Designing a minibinder for a DUF1273 protein

The target is a DUF1273 domain-containing protein from Bacillota, possibly a single domain of it.

Target sequence: MTVTFCGHRTLEHPVQVKSWLREVVCDLIGQGANTFLLGGYGAFDLMAAQIVHELKAEFPNIESTLVLAYLSTDVDLQLYDNSLYPPLENIPPRYAISRRNRWLVENSDIVVAYVQHSWGGAATTLSFAAHKGKPIIVYPNKLDA

Starting 67-residue binder: MEEDIKKMLREILSGKKKVKFPKELREPGKYSNLLFKKHDENGNIKEAELTVRDKNGKIVADVIEKK

The target's site centers on a strand, N82 to Y85. Around it lie loop residues, including L68, L71, L77, D81, P87 and E89, and the helical W103. The binder's first strand pairs with this target strand through backbone hydrogen bonds.

All structures and binding outcomes here come from computation, not experiment. Each mutant is built from and compared with the template, meaning the best design so far. Swaps are always in the binder.

1. What do M8F, in the first helix, and P28K, in a loop, do? Result: the modelled interface improves, and this mutant becomes the template. Position 8 only grazes target L71 before and after, and position 28 makes no lasting contact. Binder H39 adds packing on target S83 and a hydrogen bond to the Y80 backbone, so the benefit may be indirect.

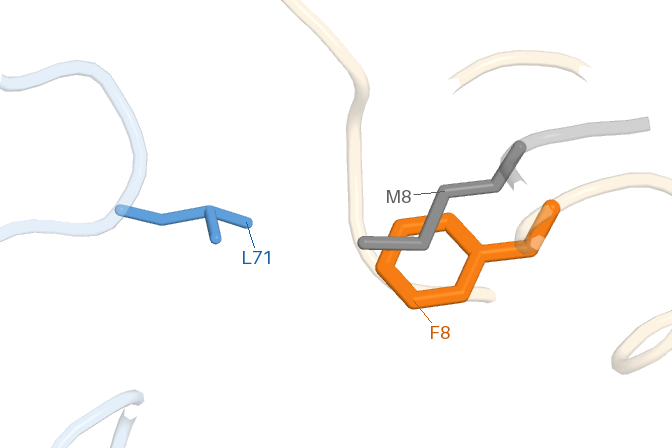
M8F beside target L71, with the old side chain gray, the new one orange and target residues blue. Each close-up shows one of several predicted models, with close polar atoms joined by dashes; the description keeps to bonds found in a majority of the models.

2. How does the first strand take S32W, L35H and H39Q? Result: predicted affinity decreases sharply, and no reliable pose emerges. In the template, binder L35 rests on target L84, while H39 packs against target L77 and D81 to S83 and hydrogen-bonds to S83. Glutamine is polar but lacks histidine's flat ring, which may matter, though the swaps cannot be separated.

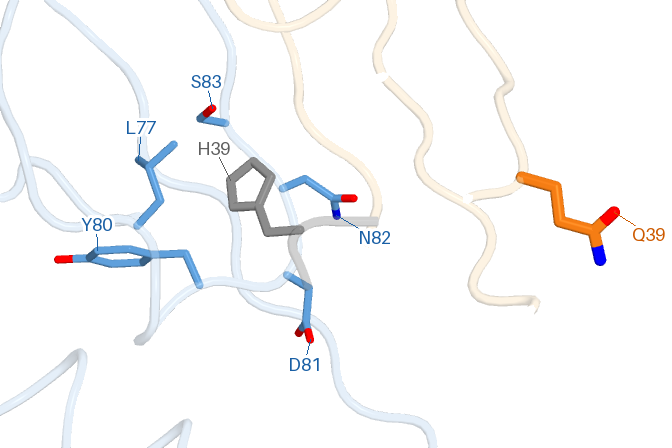
H39Q laid onto the earlier pose, with target L77 and Y80 to S83.

3. What about H39I with the loop swap G43F? Result: the modelled interface deteriorates severely, leaving the binder's placement uncertain. Isoleucine cannot form histidine's side-chain hydrogen bonds. Phenylalanine also adds bulk where glycine skimmed target L77 and Q78.

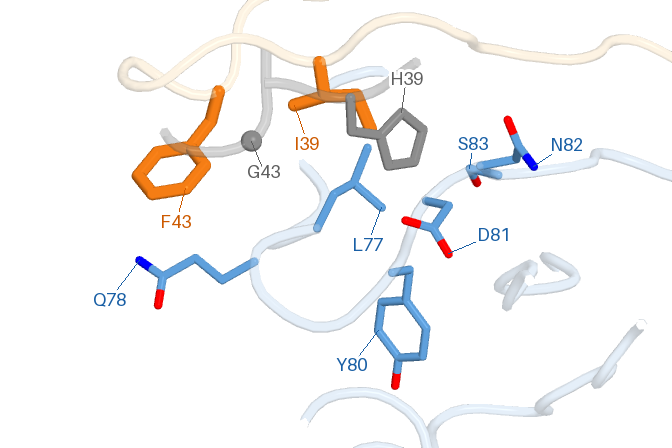
H39I and G43F near target L77, Q78 and Y80 to S83.

4. What follows from K38Q, H39M and I45P? Result: this is expected to be a much weaker binder, with no dependable pose. Methionine lacks histidine's polar ring, and proline replaces a loop isoleucine that packed on target L77. Binder K38 bonded to target D81 and N82 through its backbone, which glutamine could in principle also do.

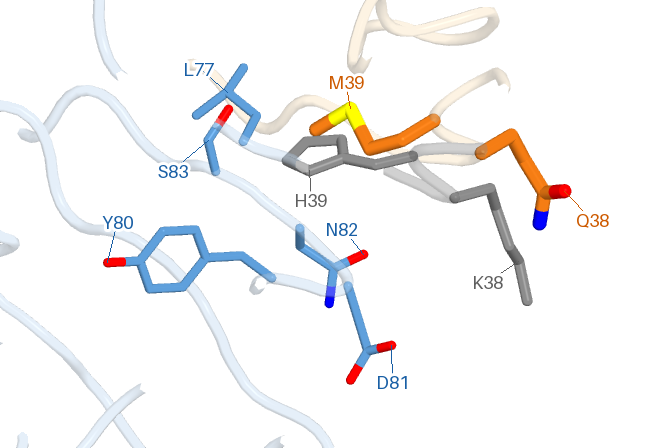
H39M and K38Q near target L77 and Y80 to S83.

5. How do L35T, F36A and H39I fare together? Result: they are predicted to diminish binding greatly, and the complex is unresolved. Smaller side chains replace those covering target L84 (binder L35) and target L71 and S83 (binder F36). With the histidine also gone, several supports probably fail together.

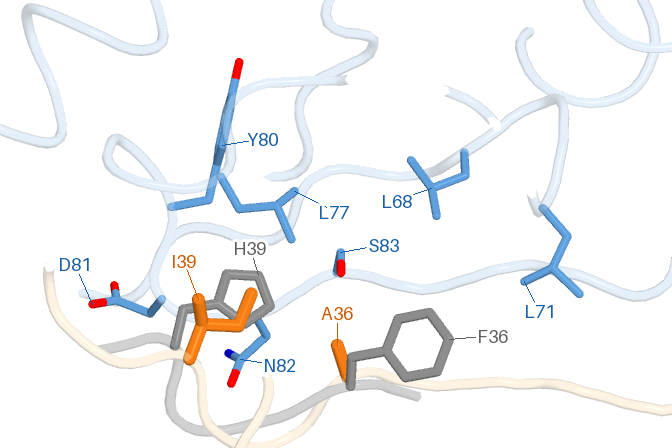
H39I and F36A laid onto the earlier pose, with target L68, L71, L77 and Y80 to S83.

6. What happens with L34Y, H39N and E41R? Result: predicted affinity decreases steeply, without a trustworthy pose. Binder L34 packed on target L71 and paired with Y85, and loop residue E41 made a backbone bond to target Q78. Asparagine can hydrogen-bond but may be too short to replace histidine, and tyrosine may crowd the leucine's space.

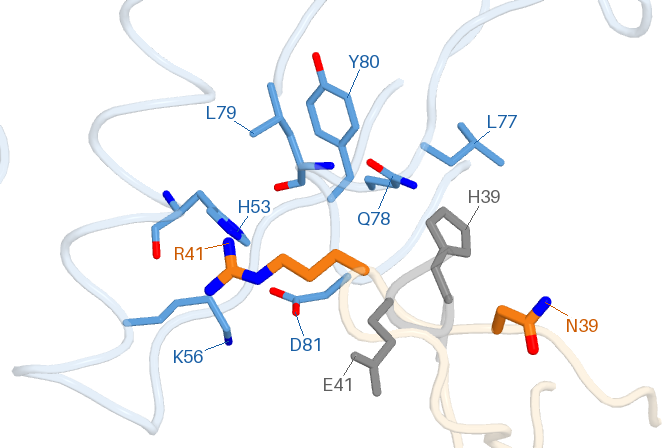
H39N and E41R laid onto the earlier pose, with target residues including L77, Q78, Y80 and D81.

7. What is the effect of the helix swap S14E plus F36V? Result: the modelled interface deteriorates badly, and no convincing arrangement appears. Position 14 had no stable contact, so the likelier cause is removing the ring that lay against target L71 and S83, at least with these neighboring residues.

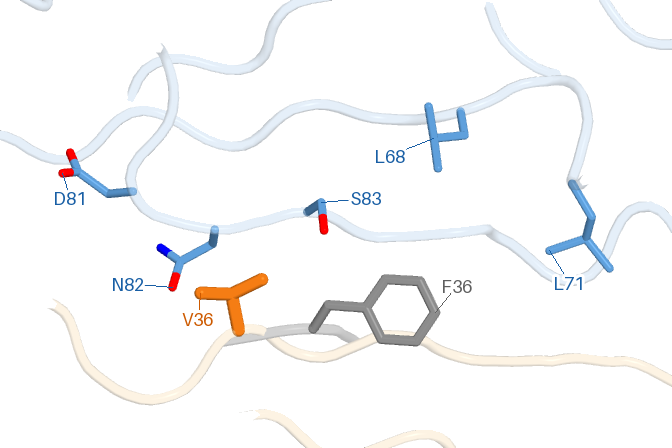
F36V near target L68, L71 and D81 to S83.

8. How about K17L, L34F, K38Q and E41L? Result: a far weaker binder is expected, with its position unsettled. Loop residue K17 only brushed target S72, and positions 38 and 41 bonded through backbone. Phenylalanine may fit poorly where leucine met target L71, but no swap is isolated.

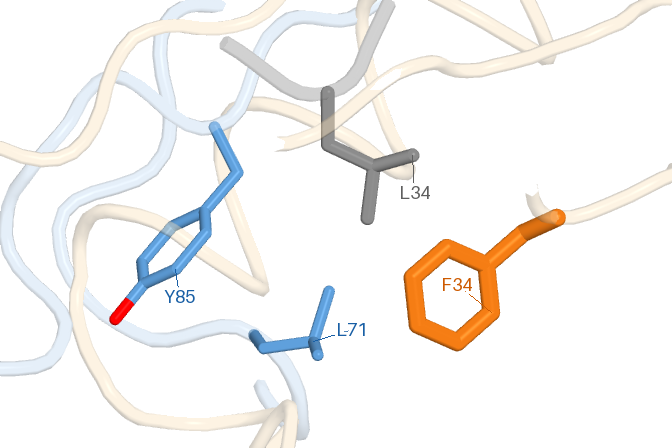
L34F laid onto the earlier pose, with target L71 and Y85.

9. What do R26D, K30Q, L35M and F36I bring? Result: predicted affinity decreases markedly, and docking is uncertain. Binder R26 lay against target E89, where aspartate would put like charges together. The strand also loses its aromatic contact with target L71, another plausible cost.

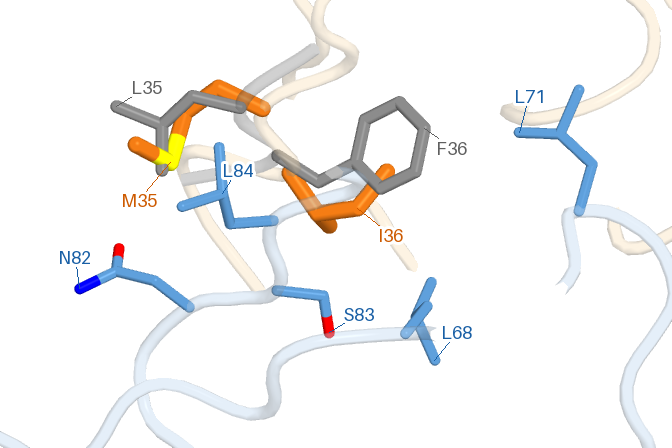
F36I and L35M near target L68, L71 and N82 to L84.

10. How does L35W with the loop swap N42L compare? Result: predicted affinity is about unchanged, and the template stays. Tryptophan keeps leucine's contact with target L84 and also reaches target T65 and N82, while position 42 still skims target Q78. There is apparently room for a large ring, but the extra contact brings no clear gain.

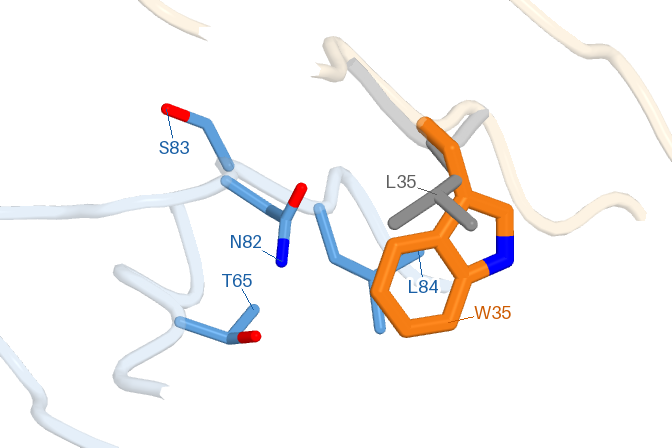
L35W near target T65 and N82 to L84.

11. And L34W with N42S? Result: the pair is predicted to diminish binding heavily, leaving no credible pose. Position 42 hardly met the target, which points to position 34. Its side chain faces target L71, opposite that of position 35, and seems to have less room.

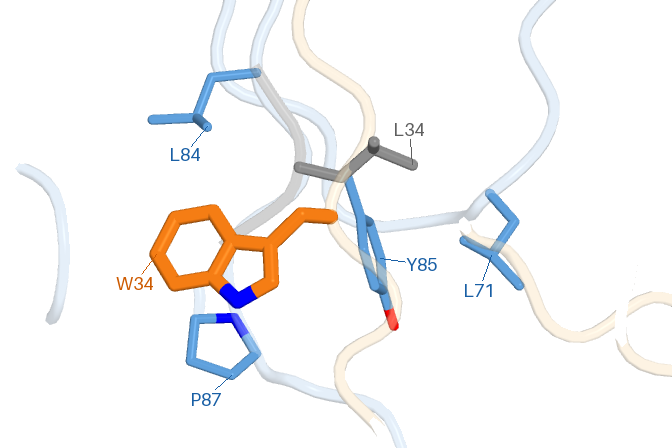
L34W near target L71, L84, Y85 and P87.

12. What comes of K30R, L35E and K37D? Result: the modelled interface deteriorates drastically, with no settled complex. Glutamate puts a charge where leucine covered the nonpolar target L84. Aspartate replaces a lysine close to target D81 and may be repelled.

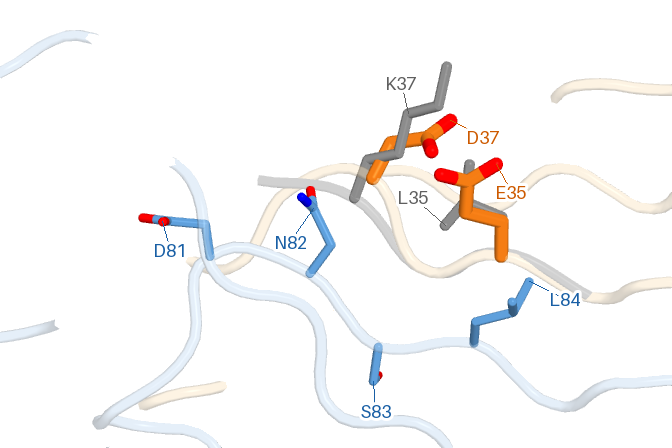
L35E and K37D laid onto the earlier pose, with target D81 to L84.

13. What about K17R, N33Y, L34E and K38M? Result: this mutant is expected to be a much weaker binder and cannot be placed reliably. Binder N33 only grazed target Y85 to P87, whereas L34 packed on target L71. Burying an acid against that leucine is a likely penalty.

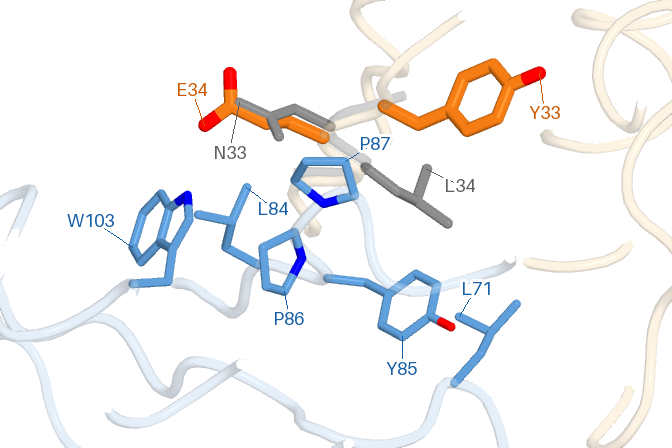
N33Y and L34E laid onto the earlier pose, with target L71, L84 to P87 and W103.

14. What do F36V, K37M and E41K do? Result: they are predicted to boost binding greatly, giving a new template. Position 36 moves from target L71 and S83 onto L84, and M37 takes over packing and backbone pairing with target S83. Binder L34 and K38 lose their pairing with target Y85 and D81, suggesting that this stretch slides by one residue. Binder V19 now packs on target L71 and N33 hydrogen-bonds to target E89, while K41 merely skims target Q78. F36V also appeared in mutant 7, so its effect seems to depend on its partners, perhaps methionine supplying a nonpolar side chain for the shifted strand.

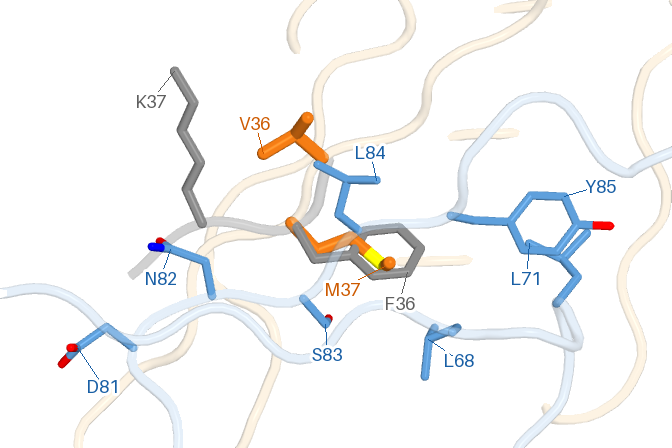
F36V and K37M near target L68, L71 and D81 to Y85.

15. Do D4E in the helix, E49Q in the second strand and I64K in the third matter? Result: the modelled interface holds steady, and the swaps are not kept. None of these positions makes a lasting target contact before or after.

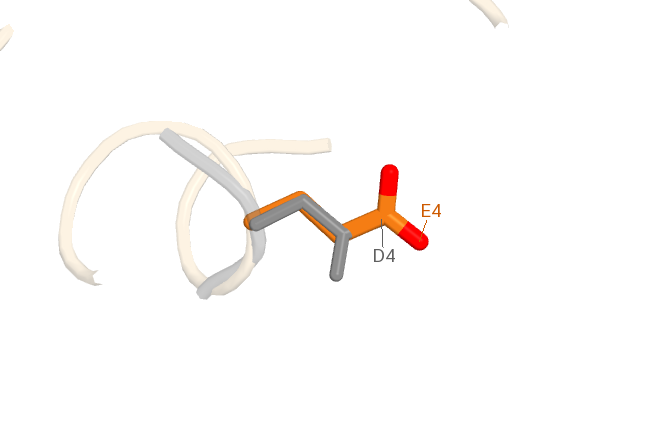
D4E, with no target residue close enough to draw.

16. What do the loop swaps K17N and K20W change? Result: expected binding is much the same, so the template stands. Tryptophan packs on target L71 and E89, but position 17 loses its backbone bond to target S72, and binder V19 leaves target L71. The gains and losses may cancel.

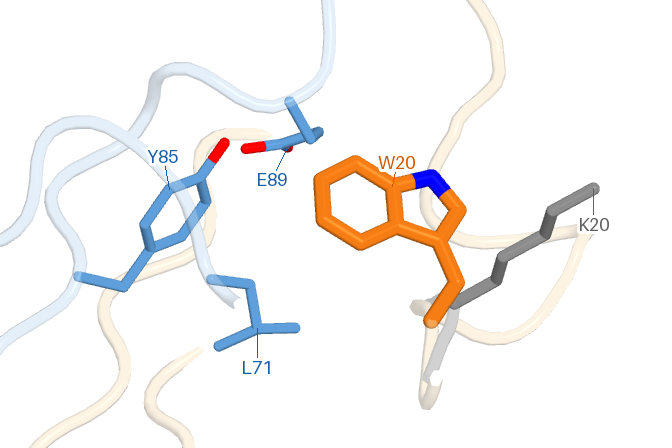
K20W near target L71, Y85 and E89.

17. How do the loop swaps L25A and G29A fare? Result: predicted affinity hardly moves, and neither is retained. Faint contacts with target E89 and N90 vanish, as does the packing of binder F21 on target L71 and of S32 on target P87. These contacts appear dispensable.

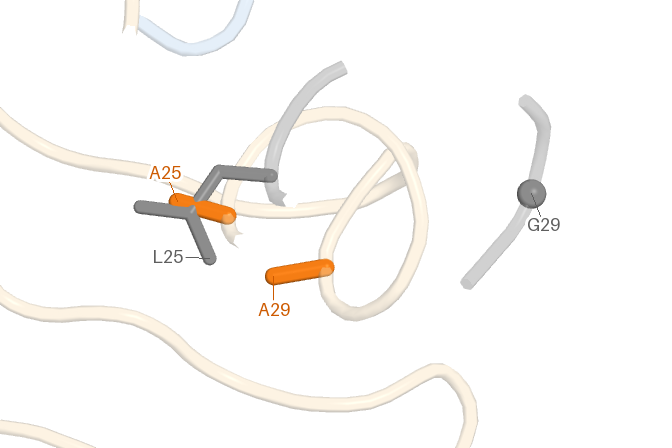
L25A and G29A, with no target residue near enough to draw.

18. What happens with S14E, F21Y, D62T and E65L? Result: predicted affinity increases, and this becomes the template. Only loop position 21 touches the target: tyrosine keeps phenylalanine's packing on Y85 and E89 but not on L71. Its hydroxyl may suit that partly polar spot, although the contacts do not explain the gain.

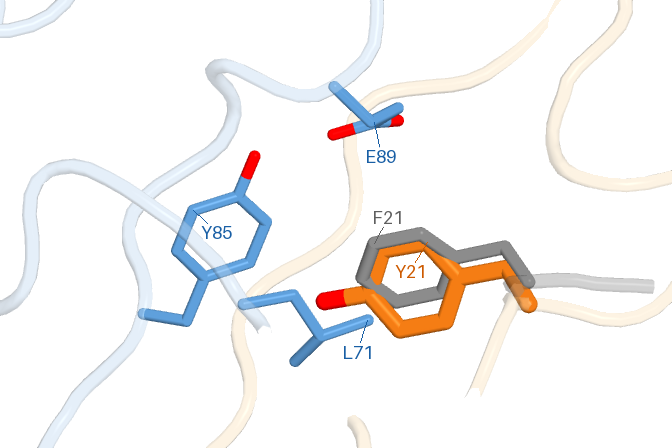
F21Y near target L71, Y85 and E89.

19. What do Y21S, V36Y, M37L and K41R do? Result: the modelled interface deteriorates, and the template is kept. Serine hydrogen-bonds to target E89 but gives up packing on Y85 and E89. Leucine keeps the backbone bond to target S83 without methionine's packing. Binder V19 leaves target L71, and N33 loses its bond to target E89. Y36 adds contacts with target N82, but these apparently do not offset the losses.

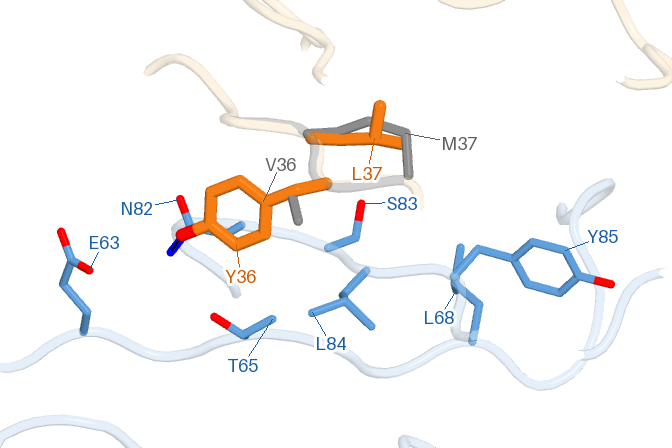
M37L and V36Y near target E63, T65, L68 and N82 to Y85.

The best design is mutant 18, carrying the swaps from mutants 1, 14 and 18. It has a confidently modelled interface and is expected to be a far stronger binder than the start.

Final sequence: MEEDIKKFLREILEGKKKVKYPKELREKGKYSNLLVMKHDKNGNIKEAELTVRDKNGKIVATVILKK

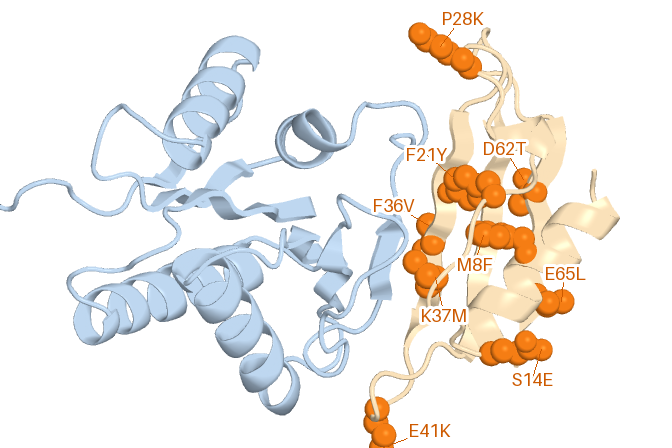
The final complex, with the target pale blue, the binder pale orange and changed side chains as orange spheres.

For this target, the predictions favor a paired strand with nonpolar side chains: binder L35 and M37 pack and backbone-bond with target Y85 and S83, while L34 and V36 cover target L84. They favor histidine at 39, packing and hydrogen-bonding among target L77 and Y80 to S83. Every mutant replacing it fares far worse, though each carries other swaps.

Around this core, the preferred design has nonpolar F8 and V19 against target L71 and I45 against target L77. An aromatic ring at 21 meets target Y85 and E89, polar N33 bonds to target E89, and the K17 backbone bonds to target S72.

The predictions argue against acids in the strand's nonpolar positions and, in the original pairing, against aromatic rings at 34 or shrinking F36 without suitable changes nearby. They favor judging neighboring strand swaps together, since a shift in pairing changes what each side chain faces.